# Minibinder edits against a RelE family toxin

The target is a type II toxin-antitoxin system RelE family toxin from Desulfonatronovibrionaceae.

Target sequence: MSLASWKIRFDRHAKKELLSLDRQGQADIWSYLLNRIAPAEDPRIYGDPLRKDLAGFWKYRVGSYRIIVEIRDQELVVLVVRVGNRKNVYGGH

Starting binder: MKTLSELIDEFKEYMKQGNKKKGLKTAKKILEILRQGVETTEEDDKLLEKFMDILGKEFFNFSNISVQ

Folding the sequences together gives this model.
Amino acid sequence: MSLASWKIRFDRHAKKELLSLDRQGQADIWSYLLNRIAPAEDPRIYGDPLRKDLAGFWKYRVGSYRIIVEIRDQELVVLVVRVGNRKNVYGGH
Amino acid sequence: MKTLSELIDEFKEYMKQGNKKKGLKTAKKILEILRQGVETTEEDDKLLEKFMDILGKEFFNFSNISVQ
């Protein structure tokens, strides 16, 4: 059965990260989330699972940007927890 | 043939009417233009700032947190 759509939500940190990008970066990320992830039957198909201390999270590649999400099936929510350039999204230990 | 400013005005009108379905469709057109890297005037930049604010608040659960 095809799901209607996923709700895209941003935690507070990821929202600040998104808003710090230039206009084209924000547009790239918003377009990706709205056109590919929100309408997906299973949003995991487009991403890669993360490991170690980020086990349970998923990563999407959008040009030079990376988006880290938690997928909450019961709520039909894709919660964005990190947004950044690939060099920066892994910068923490 | 619609210009970036015409699309943004259209988006704002649909959102004022509460028509989120048509608003989202228009927003996707605006986002596609921005992804292509088109040149924007200072007037377009002001309209785009308002567009981005409405988009975040209405479709991405951006709260009304103080910017100060």

All structures and outcomes here are computed predictions, and none has been confirmed by experiment.

## L48E/F60N

Judged against the starting design, L48E/F60N confers greatly diminished predicted binding. Binder Leu48 originally rests against target Arg23, and binder Phe60 against target Ile8, Phe10, Trp30, Leu33 and Leu34. The candidate has no reliable pose, but asparagine seems poorly suited to that hydrophobic patch.

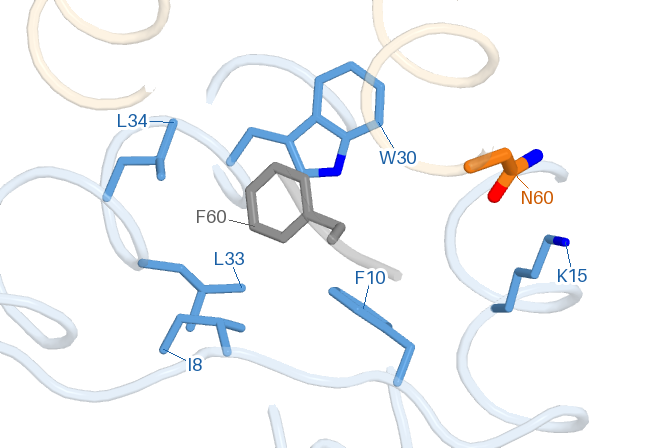
F60N overlaid on the earlier pose near target Ile8, Phe10 and Trp30, with the old side chain gray, the new one orange and target residues blue. These views use one predicted model apiece and draw its polar contacts as dashes; the description keeps to bonds found in a majority of the models.

## K28M/F60Y

Engineered into the current lead, still the starting design, K28M/F60Y loosens predicted binding. Binder Lys28, which lies against target Leu34 and Asn35, loses its charge, while Tyr60 would bring a hydroxyl to nonpolar surroundings. Either could be costly, and the new placement is uncertain.

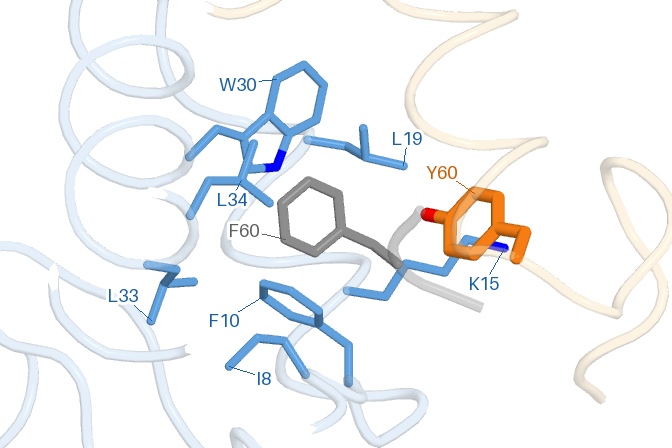
F60Y overlaid on the earlier pose near target Phe10, Trp30 and Leu33.

## K28S/D45Q

Relative to the current lead, K28S/D45Q makes the modelled interaction much weaker. No dependable pose emerges. Serine is probably too short to reproduce the packing of binder Lys28, and neutral glutamine cannot keep the salt bridge from binder Asp45 to target Arg23.

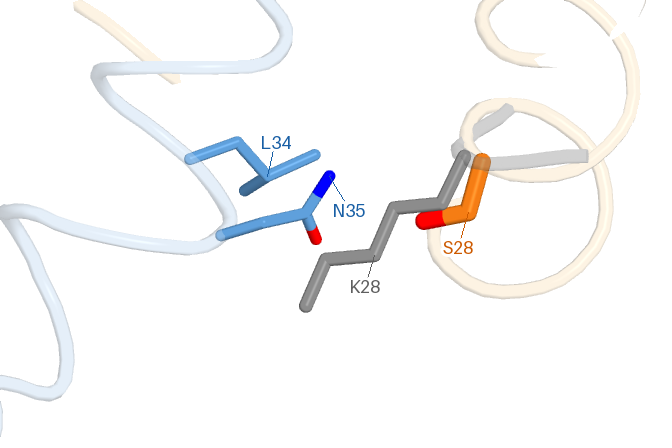
K28S beside target Leu34 and Asn35.

## L24K/F62R

L24K/F62R greatly weakens the predicted association. In the current lead, binder Leu24 meets target Leu34, and binder Phe62 meets target Phe10, Lys15, Leu18, Leu19 and Trp30. Positive charges at two largely hydrophobic contacts may explain why the candidate cannot be placed with confidence.

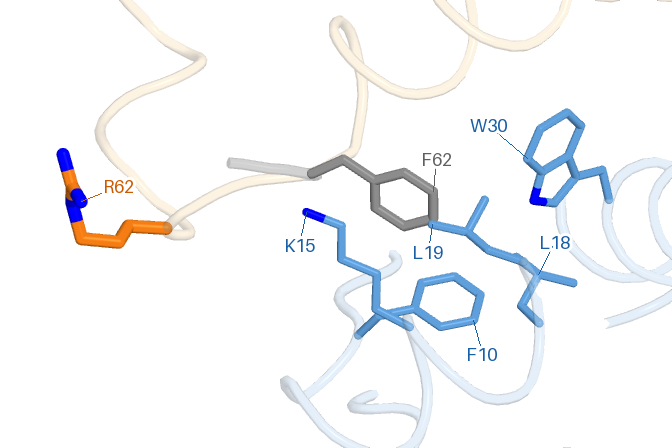
F62R overlaid on the earlier pose near target Phe10, Lys15, Leu18 and Trp30.

## L31I/F60Y

The computed effect of L31I/F60Y on binding is strongly unfavorable. Binder Leu31 sits against target Ala27, Trp30 and Ser31. Isoleucine changes its branching, while tyrosine again adds polarity at binder position 60. Without a trustworthy pose, the two effects cannot be separated.

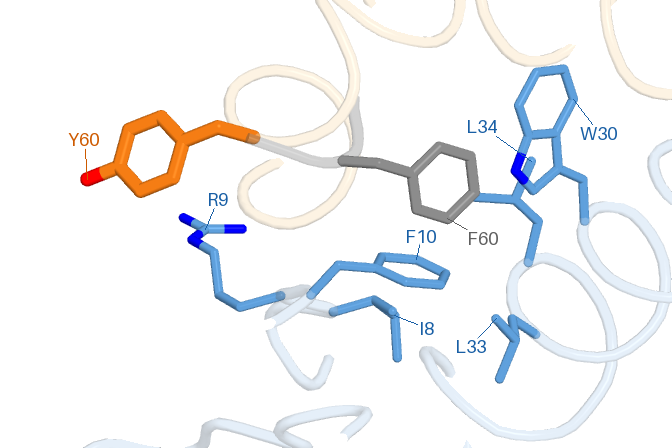
F60Y overlaid on the earlier pose near target Ile8, Phe10 and Trp30.

## R35L/D45E

R35L/D45E is expected to weaken binding greatly, and its pose is unresolved. Binder Arg35 forms a backbone hydrogen bond with target Gln24, contacts Ala27 and makes a salt bridge with Asp28. Leucine cannot supply that bridge. Binder Glu45 keeps the charge that pairs with target Arg23, but its extra length may alter the geometry.

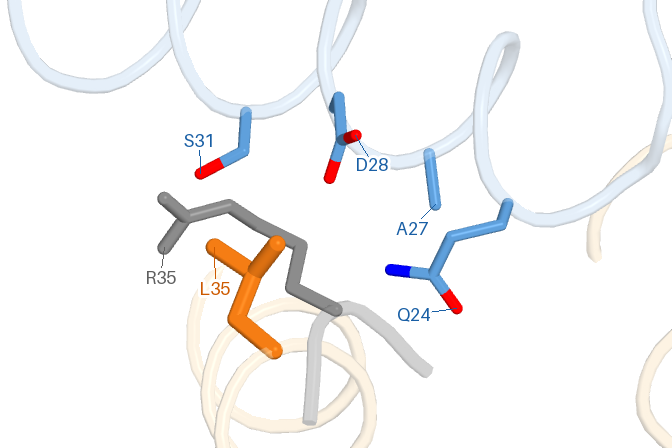
R35L beside target Gln24, Ala27 and Asp28.

## L24G/I65L

Judged against the current lead, L24G/I65L confers far poorer predicted binding, with no reliable placement. Glycine removes the binder side chain touching target Leu34 and may destabilize the second helix. Binder Ile65 only grazes target Arg12 and Lys15, so its conservative replacement seems the less likely cause.

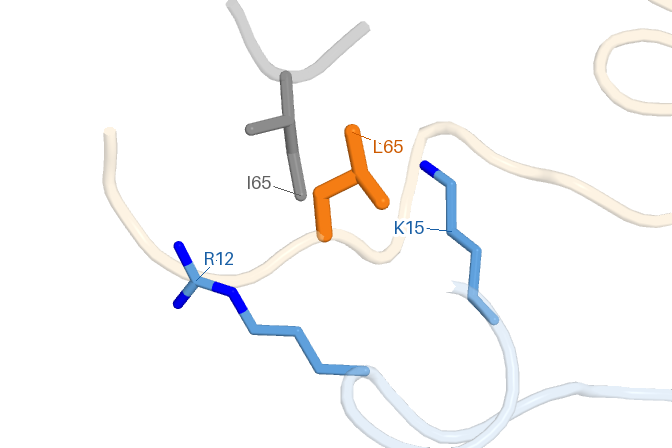
I65L overlaid on the earlier pose near target Arg12 and Lys15.

## L24A/F60H

Engineered into the current lead, L24A/F60H loosens predicted binding. The pose is uncertain, but alanine offers target Leu34 less surface than binder Leu24 does. Histidine, smaller and more polar than phenylalanine, plausibly fits the patch around target Phe10 less well.

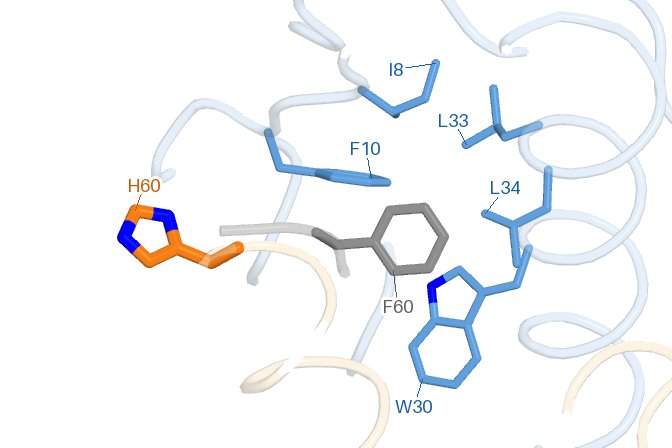
F60H overlaid on the earlier pose near target Phe10, Trp30 and Leu33.

## G56M/N61G

Relative to the current lead, G56M/N61G makes the modelled interaction stronger. Binder Gly56 only brushes target Trp30, whereas Met56 reaches Phe10, Lys15, Leu18 and Trp30, probably filling unused hydrophobic space. Binder position 61 gives up most of its contact with target Arg9.

The pose also shifts: binder Phe59 gains target Trp30 and Leu34, while binder Phe60 loses both, along with Ile8. Neither edit is tested alone, and both carry forward in the new lead.

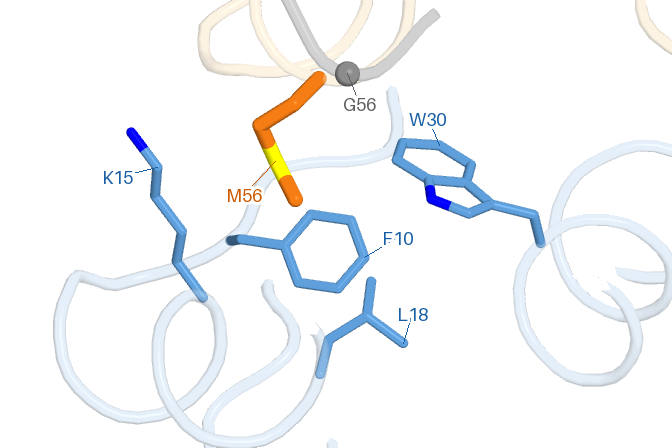
G56M beside target Phe10, Lys15, Leu18 and Trp30.

## L24Y/M52L

L24Y/M52L weakens the predicted association. Binder Tyr24 makes no consistent target contact, whereas leucine meets target Leu34. Binder Met52 lies against target Gln26 in the current lead, but Leu52 only skims Arg23, Gln26 and Trp30. Poorer packing at both sites is a plausible explanation.

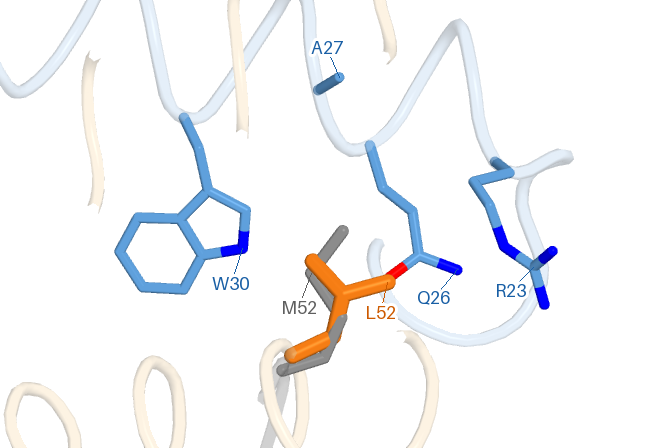
M52L beside target Arg23, Gln26 and Trp30.

## E58D/S63D

The computed effect of E58D/S63D on binding is unfavorable. Neither binder position holds a steady target contact before or after, yet the pose moves and binder Phe59 loses target Leu34. The cause may be indirect, since aspartate supports a helix less well than glutamate at position 58.

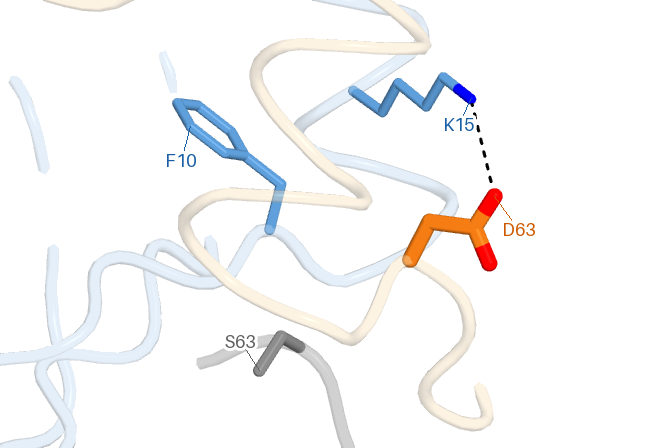
S63D near target Phe10 and Lys15, with the old binder overlaid on the new pose.

## M52A/S63D

M52A/S63D is expected to strengthen binding. Binder position 52 trades target Gln26 for Trp30, while position 63 still lacks a stable contact. Binder Phe60 engages target Ile8, Trp30 and Leu33, as binder Phe59 releases Trp30 and Leu34 and binder Lys28 releases Leu34.

The small alanine may let the third helix settle against target Trp30, although its contribution is not isolated. Both edits join the current lead.

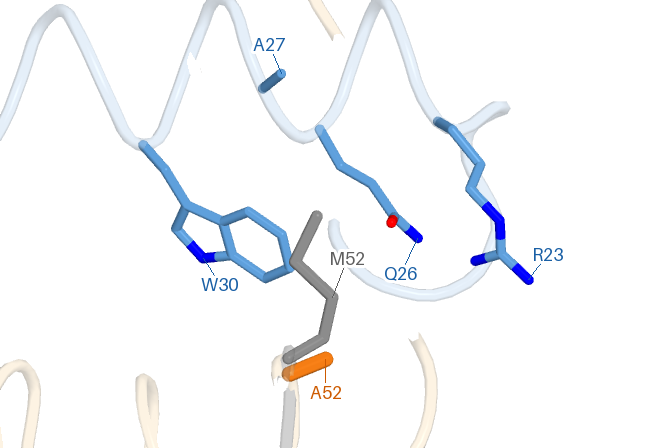
M52A beside target Gln26, Ala27 and Trp30.

## Q36D/L48Y

Judged against the current lead, Q36D/L48Y confers greatly diminished predicted binding. Binder position 36 stays at the fringe of target Gln24. Binder Tyr48 keeps leucine's contact with target Arg23, adds Trp30 and hydrogen-bonds to Gln26. Elsewhere, binder Arg35 gains target Ser31 and binder Met56 loses target Leu18. These contacts do not readily explain so large a decline.

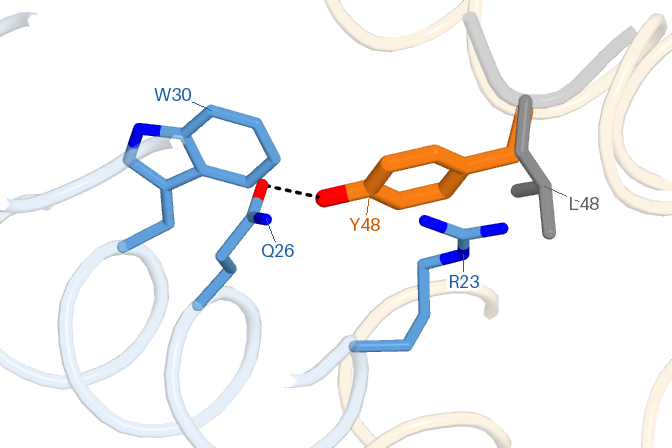
L48Y beside target Arg23, Gln26 and Trp30.

## D44E/K57R

Engineered into the current lead, D44E/K57R tightens predicted binding, and both edits are kept. Each preserves charge in the binder's third helix, and neither position steadily touches the target before or after. Binder Phe62 loses target Lys15. The contacts leave the gain unexplained, though a more stable helix is possible.

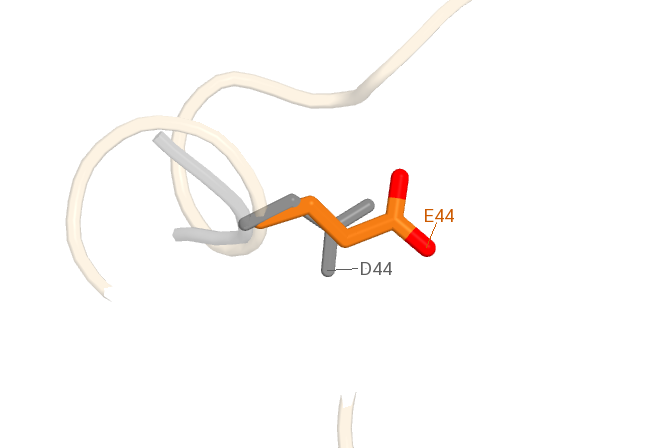
D44E, with no target residue close enough to be drawn.

## L24Q/F51I

Relative to the current lead, L24Q/F51I makes the modelled interaction much weaker, leaving no credible pose. Glutamine puts a polar group where binder Leu24 meets target Leu34. Binder Phe51 has no regular target contact, so its replacement might act through the binder's own fold.

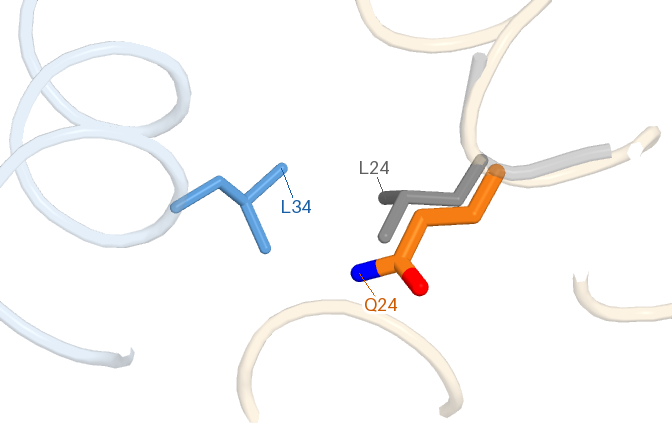
L24Q overlaid on the earlier pose near target Leu34.

## L31I/D45N

L31I/D45N leaves the predicted association about the same, and the current lead stays. Binder Ile31 retains leucine's contacts with target Ala27, Trp30 and Ser31, while binder Asn45 loses the salt bridge and only grazes target Arg23. Binder Arg35 gains target Ser31, and binder Lys28 loses target Asn35. The bridge appears dispensable here, unless other changes offset its loss.

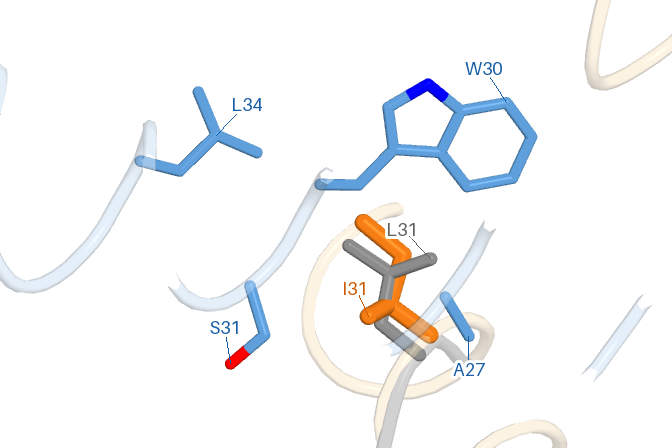
L31I beside target Ala27, Trp30 and Ser31.

## R35Y/F60M

The computed effect of R35Y/F60M on binding is strongly unfavorable, and the candidate cannot be reliably positioned. Tyrosine cannot replace the salt bridge from binder Arg35 to target Asp28. Methionine keeps binder position 60 hydrophobic but lacks the flat ring that may suit target Phe10 and Trp30.

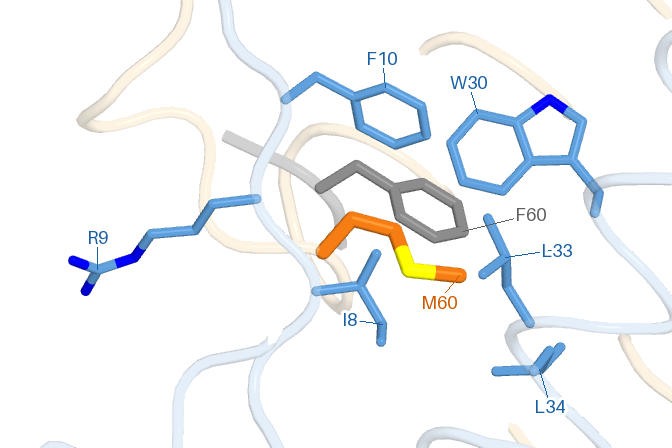
F60M near target Ile8, Phe10 and Trp30.

## Final design: D44E/M52A/G56M/K57R/N61G/S63D

The best design combines these six edits. It has a confidently modelled interface and is predicted to bind far better than the starting design.

Final binder: MKTLSELIDEFKEYMKQGNKKKGLKTAKKILEILRQGVETTEEEDKLLEKFADILMREFFGFDNISVQ

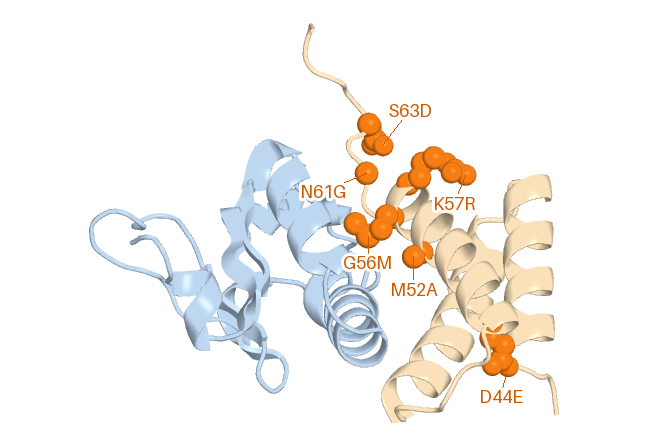
The final complex, with the target pale blue, the binder pale orange and side chains that differ from the start as orange spheres.

## What the predictions favor

The predictions favor hydrophobic coverage of target Trp30 and its neighbors. Binder Leu31, Ala52, Leu55, Met56 and Phe60 all meet this tryptophan. Met56 extends to target Phe10, Lys15 and Leu18, and Phe60 to Ile8, Phe10, Leu33 and Leu34. The preferred pattern is a small side chain at binder position 52, a long nonpolar one at 56, phenylalanine at 60 and leucine at 24, against target Leu34. Isoleucine appears tolerable at 31.

Polar contacts surround this core. Binder Arg35 pairs with target Asp28, and binder Lys28 hydrogen-bonds to target Asn35. Binder Leu48 and Asp45 meet target Arg23, though that salt bridge seems negotiable. In the final model, the binder's tail engages target Arg9 through a Gly61 backbone hydrogen bond, Phe62 packing and an Asp63 salt bridge.

The predictions discourage replacing binder Leu24, Lys28, Arg35, Leu48 or Phe60, or placing a charge at 62. Every such candidate fares worse, although each carries a second edit that may share the cost. They favor preserving the hydrophobic core and the Arg35 salt bridge over simply adding contacts.